The target was a HEAT repeat domain-containing protein from Archaea, and the sequence used may be a single domain of it.

Target sequence: MDSSTQKIDFNNAIKNLFHGELMERVAAAKQLGALKDGRATNLLIKALKSENDGIVVNRIIEALGDIKNAKATIPITEFLKIETQKPEEEQDKARIFLIIESLMKIGDKRALAHLGILLNSCHSDIQKLTEEAFECIDPNWKDNIKNVV

The starting design was a 93-residue minibinder: SEEELEELLRALVEDYAEFGFGSWGGWDARWARETGEGDLREIAREFRALIPEFARRAERELRRSYPDAGPLVHRVVQEVLKESYRRFSASIR

The predicted pose of the binder on its target:
């Protein structure tokens, strides 16, 4: 795919992300993530804040993780906070899993403050993935936790 | 048409199921195999028990976009999630 086609694909994906029907918004988020084009980061964050469909939200979070731009860290953690403030039985565990994966791909240490509550998750798989995220983002995390009083 | 709407709904539910069974369930099974820690039968059982929760969430999202198609949304969600679970369960055996 030449550069002219990629530019057209990028522009069409952005248009569909904001103005498309549900499936078009889903496909746009997936396409932007696959392009791994950092230029999409601010626009995906804007879409994330305005999107009302949870299926599209999931694909935007995934796309931001695949792009790996640290600007997405805090916006993504806002969705984690929404889930962790709910009673555990009402939390969307599939979304929590997606959030951890995306934050781990981004690799921004600012995520660790928001992930800490999940180290004690009642779901052992979420707990294990969270430990992997800590190890990936800050290999000294166990020493750092010892030093925080 | 109704047939076009059903095809669209199936694609959306399949996309949604990927986060639960594909990504989350797949990671659990991979972890269990790689570490020797965990029971693949228990993982399959746990994810089967999640079908009602996945269905409730998927229906809530889709009913917002398709408020007049409730019975169709319900049927498609149930069919696709059960089939997605069967594929997941078979893949980890």
């Amino acid at each position: 795919m030449d550069s002219s086609t990629q530019k057209i694909d990028f522009n069409n994906a952005i248009k569909n992300l904001f103005h498309g029907e549900l499936m078009e918004r889903v496909a746009a988020a997936k396409q932007l993530g696959a392009l791994k084009d950092g230029r999409a980061t601010n626009l995906l964050i804007k879409a994330l804040k305005s999107e009302n469909d949870g299926i599209v939200v999931n694909r935007i979070i995934e796309a931001l993780g695949d792009i790996k731009n640290a600007k997405a860290t805090i916006p993504i953690t806002e969705f984690l906070k929404i889930e962790t403030q709910k009673p555990e039985e009402e939390q969307d565990k599939a979304r929590i899993f997606l959030i951890i994966e995306s934050l781990m791909k981004i690799g921004d240490k600012r995520a660790l403050a928001h992930l800490g509550i999940l180290l004690n998750s009642c779901h052992s798989d979420i707990q294990k993935l969270t430990e992997e995220a800590f190890e990936c983002i800050d290999p000294n995390w166990k020493d750092n936790i010892k030093n925080v009083v | 048409s109704e047939e076009e709407l059903e095809e669209l709904l199936r694609a959306l539910v399949e996309d949604y199921a990927e986060f639960g069974f594909g990504s989350w369930g797949g990671w659990d099974a991979r972890w269990a195999r790689e570490t020797g820690e965990g029971d693949l039968r228990e993982i399959a059982r746990e994810f089967r028990a999640l079908i009602p929760e996945f269905a409730r969430r998927a229906e809530r999202e889709l009913r917002r976009s398709y408020p007049d198609a409730g019975p169709l949304v319900h049927r498609v969600v149930q069919e696709v999630l059960k089939e997605s679970y069967r594929r997941f369960s078979a893949s980890i055996r």

The site lay mostly on target helices, where the nonpolar Leu22, Met23, Ile55, Phe97, Leu98 and Leu129 sat among charged residues such as Lys30, Arg59, Glu62 and Asp125. The binder covered it with its first helix, while its second reached the loops around target Asn52 and Gln91. All structures and binding effects here are model predictions, and none is an experimental finding. Each trial was compared with the reference, the best design up to that point.

Trial 1 changed binder Val73 to Ile, and the modelled interaction became much weaker. Neither side chain, in the third helix, made steady contact with the target, so the contacts did not explain the loss.

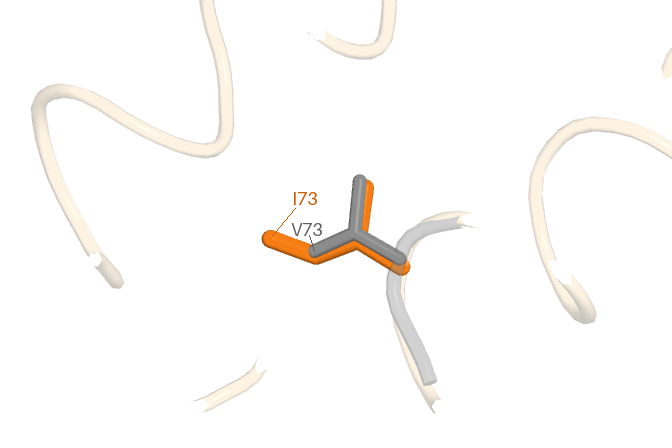
Val73 to Ile, with no target residue near enough to draw; close-ups show old side chains in gray, new ones in orange and target residues in blue. Each close-up shows one of several predicted models, with close polar atoms joined by dashes; the text goes by what most predictions agree on, which may be fewer bonds.

In trial 2, binder Glu18 to Lys was predicted to be very harmful. The first-helix glutamate had just grazed target Arg59, and the variant could not be placed reliably. Putting a positive charge near that arginine may have caused repulsion.

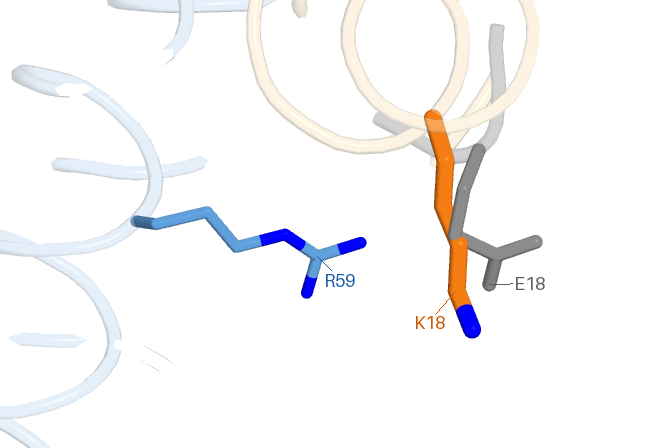
Glu18 to Lys near target Arg59, overlaid on the reference pose.

Trial 3, binder Phe47 to Leu, greatly weakened the modelled interaction and left the binding position uncertain. This second-helix ring had made only marginal contact with target Asp125. It may have supported the binder's own fold, though the contacts could not show that.

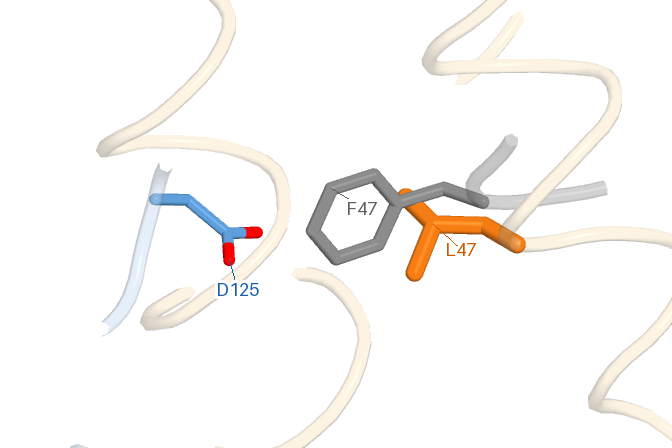
Phe47 to Leu near target Asp125.

Trial 4 changed binder Phe19 to Trp, which was predicted to be helpful and became the reference. In the first helix, phenylalanine had rested against target Asn58, Arg59, Glu62 and Leu98; tryptophan lay against Ile55, Asn58 and Arg59. Binder Tyr16 also reached target Ile55, as binder Glu61 and Leu62 eased away from it, and binder Trp24 lost its packing against target Asp125 but kept the hydrogen bond. The broader ring probably suited the nonpolar Ile55 and the long side chain of Arg59.

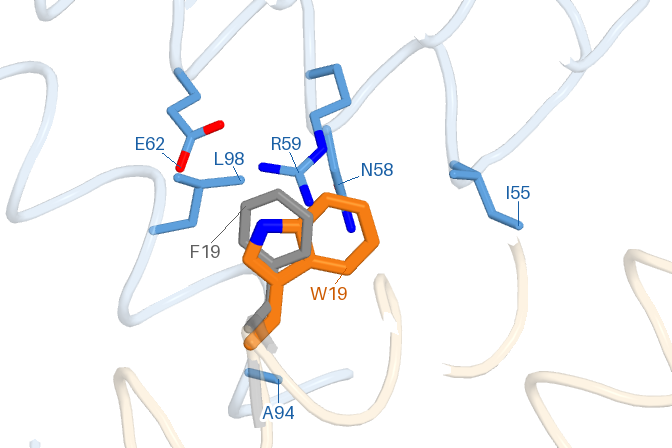
Phe19 to Trp among target Ile55, Asn58, Arg59, Glu62 and Leu98.

With binder Trp24 to Phe in trial 5, the modelled interaction was far weaker. The first-helix tryptophan had nestled against target Lys93, Ala94 and Phe97 and hydrogen-bonded to Asp125. Phenylalanine is smaller and cannot donate that bond, which may be why no dependable arrangement emerged.

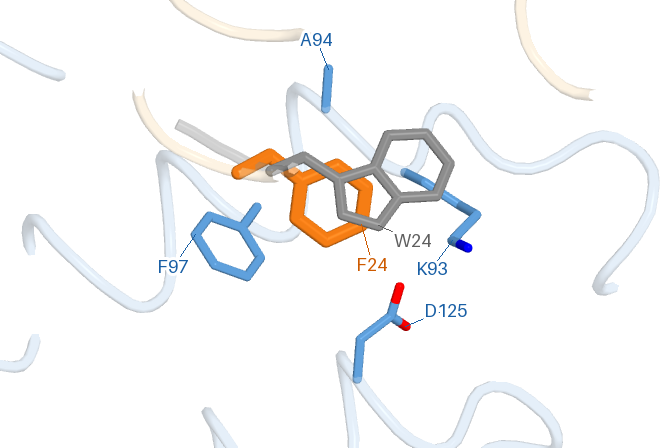
Trp24 to Phe beside target Lys93, Ala94, Phe97 and Asp125.

Trial 6 changed binder Trp24 to Asp and was predicted to be severely harmful, with no convincing placement on the target. Aspartate removed the ring that had covered target Ala94 and Phe97, and would have brought a negative charge near Asp125.

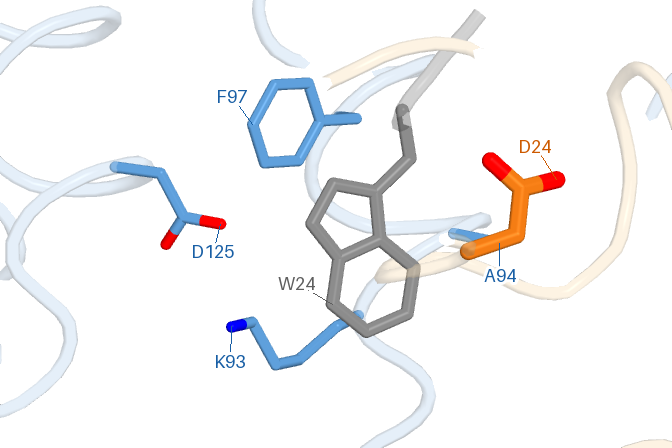
Trp24 to Asp near target Lys93, Ala94, Phe97 and Asp125, overlaid on the reference pose.

Binder Arg57 to Val, in trial 7, made the modelled interaction much weaker. From the second helix, arginine had hydrogen-bonded to the backbone of target Glu90 and Gln91 and leaned on Asp92. Valine only brushed Asp92, and renewed packing of binder Trp24 against target Asp125 did not compensate. Holding this loop seemed to take a long hydrogen-bond donor.

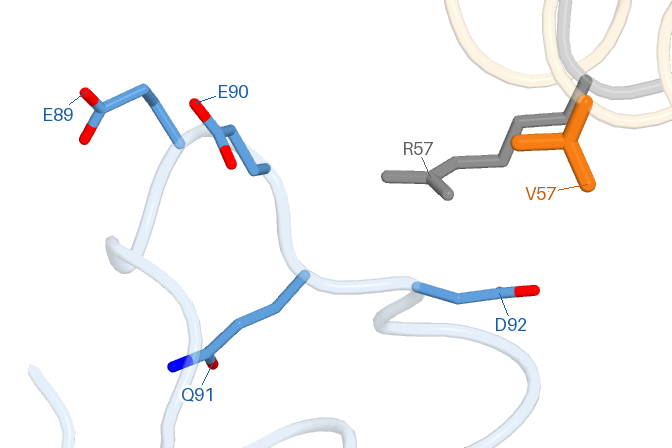
Arg57 to Val beside target Glu90, Gln91 and Asp92.

Trial 8 changed binder Leu8 to Ala, and the modelled interaction grew stronger, so the mutation joined Trp19 in the reference. Both side chains, early in the first helix, touched target Met23. Bulk appeared unnecessary here, but the unchanged contact did not explain the gain.

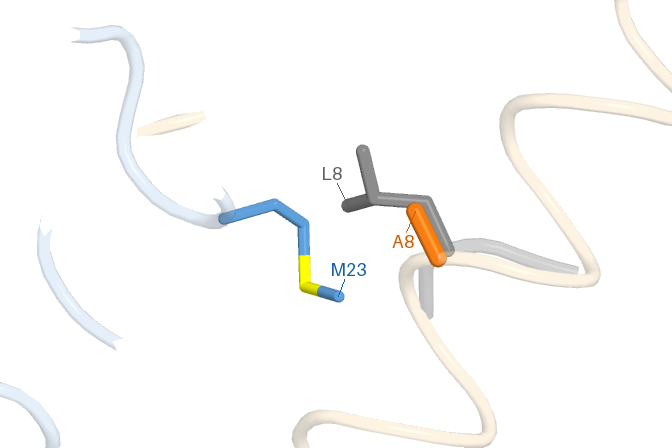
Leu8 to Ala beside target Met23.

Trial 9 combined binder Trp19 to His with Glu61 to Ser, a pair predicted to be very harmful. The variant had no reliable position. Histidine offered less surface for target Ile55, Asn58 and Arg59, while serine may have been too short to keep the second-helix glutamate's hydrogen bond to the backbone of target Gly54. Their effects could not be separated.

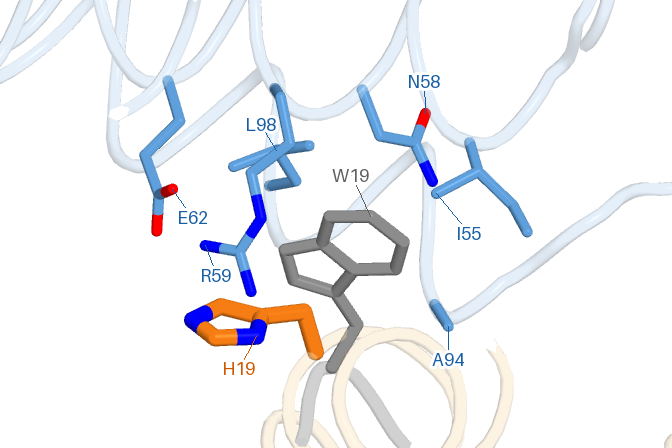
Trp19 to His near target Ile55, Asn58 and Arg59, overlaid on the reference pose.

In trial 10, binder Trp27 to Arg sharply weakened the modelled interaction. The first-helix tryptophan had lain against target Phe97, Asp125, Lys128 and Leu129. Arginine kept Phe97 and Leu129 and formed salt bridges with Glu101 and Glu132. Elsewhere, binder Leu12 gained target Val26, and binder Glu61 and Leu62 replaced Tyr16 against target Ile55. Exposed salt bridges were apparently a poor substitute for a broad aromatic face.

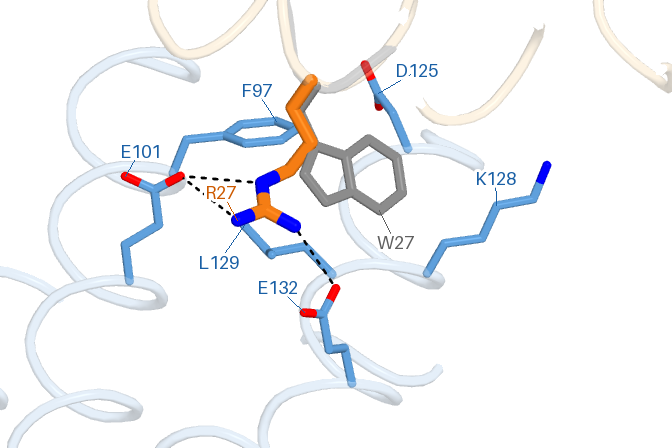
Trp27 to Arg among target Phe97, Glu101, Asp125, Lys128, Leu129 and Glu132.

Trial 11 paired binder Trp24 to Tyr with Asp28 to Glu, and the modelled interaction fell a long way. Tyrosine contacted target Lys93, Ala94, Phe97 and Asp125, hydrogen-bonding to Lys93 and Asp125. One helical turn along, glutamate pressed against the like-charged Asp125 just as aspartate had. With so much preserved, the contacts gave no clear explanation.

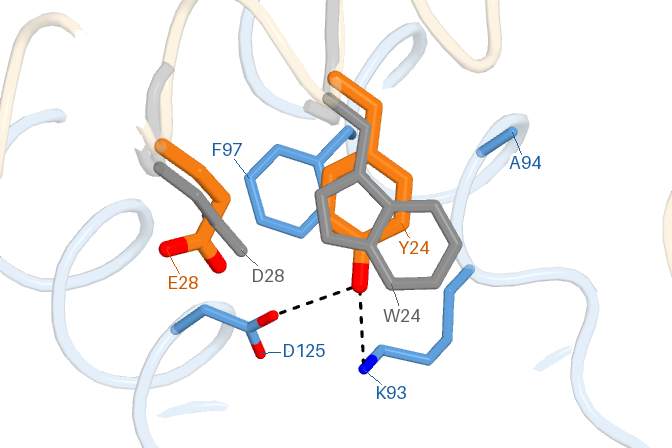
Trp24 to Tyr and Asp28 to Glu with target Lys93, Ala94, Phe97 and Asp125.

Binder Leu12 to Phe and Gly20 to Ser, made together in trial 12, were predicted to be highly harmful and left the placement in doubt. In the first helix, leucine had fitted against target Leu22, Met23 and Ile55, and glycine had skimmed Ala94. Either larger side chain might have crowded the interface.

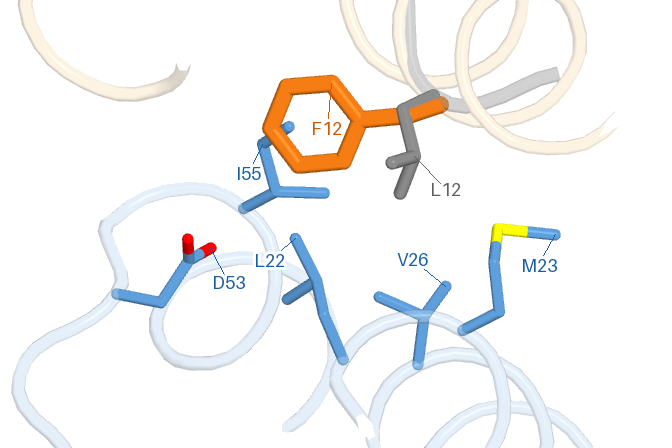
Leu12 to Phe near target Leu22, Met23 and Ile55, overlaid on the reference pose.

Trial 13 made the binder mutations Glu53 to Lys and Leu62 to Asp, giving a far weaker modelled interaction without a trustworthy arrangement. Both second-helix residues had made only light contact, glutamate with target Gln91 and leucine with target Leu22 and Ile55. A charge beside those nonpolar residues could have been costly, but neither mutation was tested alone.

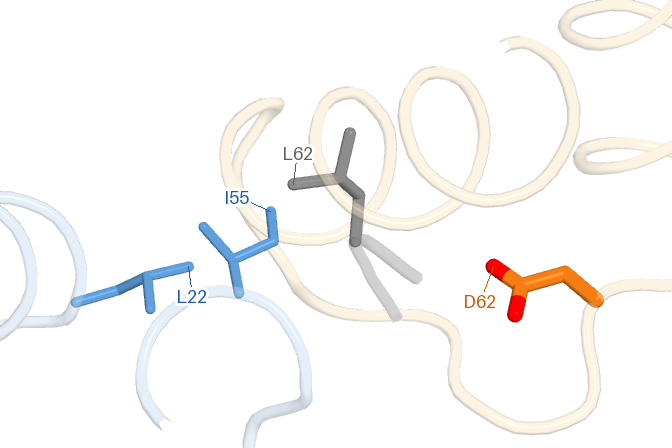
Leu62 to Asp near target Leu22 and Ile55, overlaid on the reference pose.

Trial 14 tested binder Trp24 to Tyr alone, and it was predicted to be very harmful. The variant could not be positioned with confidence, so this mutation did not need Glu28 to do damage. Since tyrosine can donate a hydrogen bond, the size and shape of tryptophan against target Lys93, Ala94 and Phe97 probably mattered beyond its bond to Asp125.

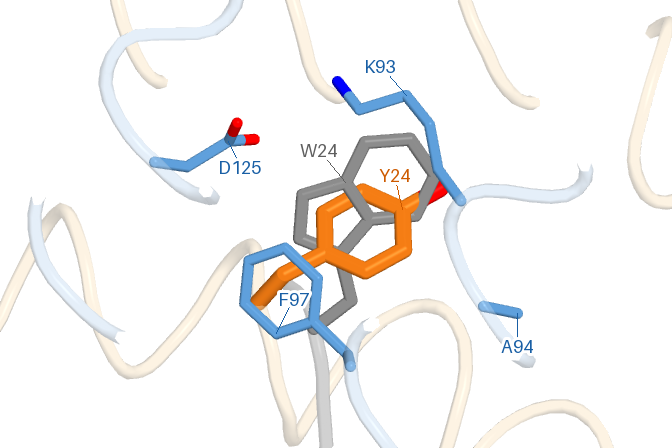
Trp24 to Tyr beside target Lys93, Ala94, Phe97 and Asp125.

Trial 15 changed binder Ser23 to Arg and Glu46 to Lys; the modelled interaction strengthened, and both entered the reference. The first-helix serine had scarcely reached target Glu101, whereas arginine formed a salt bridge with target Glu62 despite the nearby positive Arg59. In the second helix, glutamate had lacked a steady partner, and lysine paired with target Asp125. Matching these acidic residues plausibly helped, though the credit could not be divided.

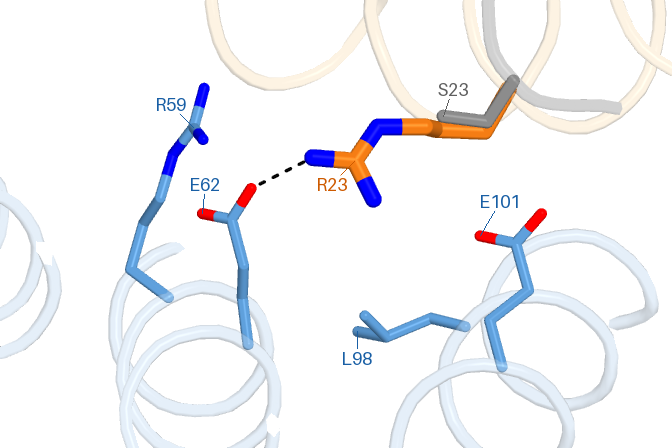
Ser23 to Arg among target Arg59, Glu62, Leu98 and Glu101.

In trial 16, binder Leu12 to Phe on its own left the modelled interaction much weaker. The ring kept target Leu22 and Ile55 but lost Met23, as did neighbouring binder Ala11. A rigid aromatic group seemed to fit this patch less well than leucine, which could also account for trial 12.

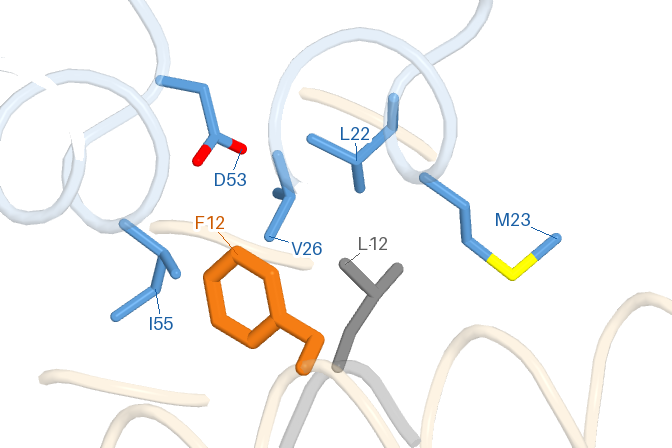
Leu12 to Phe among target Leu22, Met23, Val26 and Ile55.

Trial 17, binder Asp15 to Tyr, was predicted to be harmful, though less so than the other losses. The first-helix aspartate had formed salt bridges with target Lys30 and Arg59, which tyrosine traded for packing against Val26, Ile55 and Arg59. Binder Trp19 gained target Ile55 and lost Leu98, and binder Ser65 hydrogen-bonded to target Asp53. The new contacts apparently did not repay the lost charge pairing.

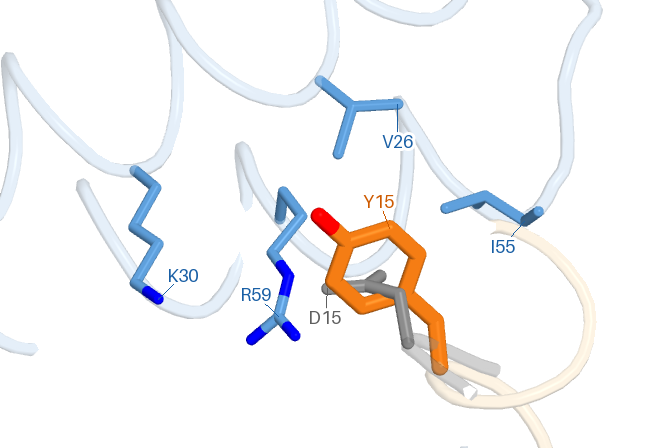
Asp15 to Tyr among target Val26, Lys30, Ile55 and Arg59.

Trial 18 combined binder Arg23 to Asp with Glu61 to Asp, and the modelled interaction became far weaker, with no credible placement. Aspartate at position 23 would have set a like charge near target Glu62, where there had been a salt bridge. At position 61, near the negative target Asp53, the shorter side chain might have missed the Gly54 backbone. Either could have been responsible.

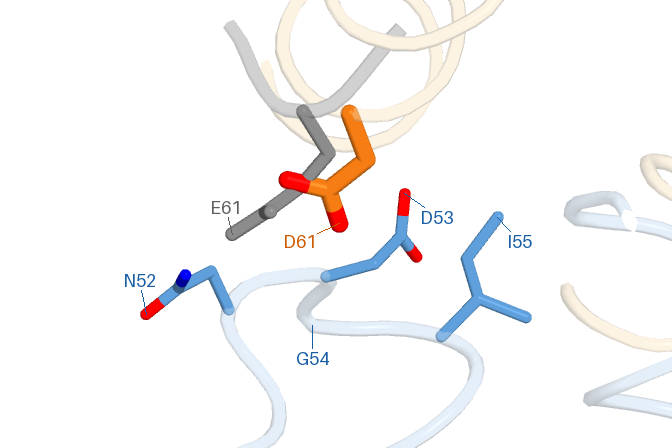
Glu61 to Asp near target Asn52, Asp53, Gly54 and Ile55.

The best design overall came from trial 15. It carried Leu8 to Ala, Phe19 to Trp, Ser23 to Arg and Glu46 to Lys, and had a confidently modelled interface with a far stronger predicted interaction than the start.

Final sequence: SEEELEEALRALVEDYAEWGFGRWGGWDARWARETGEGDLREIARKFRALIPEFARRAERELRRSYPDAGPLVHRVVQEVLKESYRRFSASIR

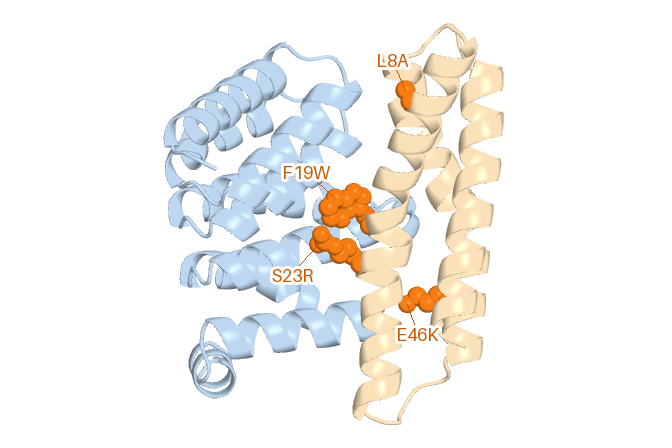
The final complex, with the target in pale blue, the binder in pale orange and side chains changed from the start as orange spheres.

Against this target, the predictions favored a first helix bearing large aromatic side chains: binder Trp19 over target Asn58 and Arg59, Trp24 against Lys93, Ala94 and Phe97 with a hydrogen bond to Asp125, and Trp27 across Phe97, Lys128 and Leu129. Near target Leu22, Met23 and Ile55 they favored leaner side chains, with leucine at binder position 12 and alanine at 8.

Around that core, they favored acidic binder residues at 15 and 18 facing target Arg59, with Asp15 also reaching Lys30, and, as a pair, binder Arg23 and Lys46 facing target Glu62 and Asp125. Binder Arg57 was preferred for holding the target loop backbone, and Glu61 may have served similarly, though it was never changed alone. The predictions argued against replacing Trp24 or Trp27, putting an aromatic ring at 12 or 15, reversing the charge at 18 or shortening Arg57. Even conservative mutations at binder Phe47 and Val73, with little or no target contact, were predicted to be costly.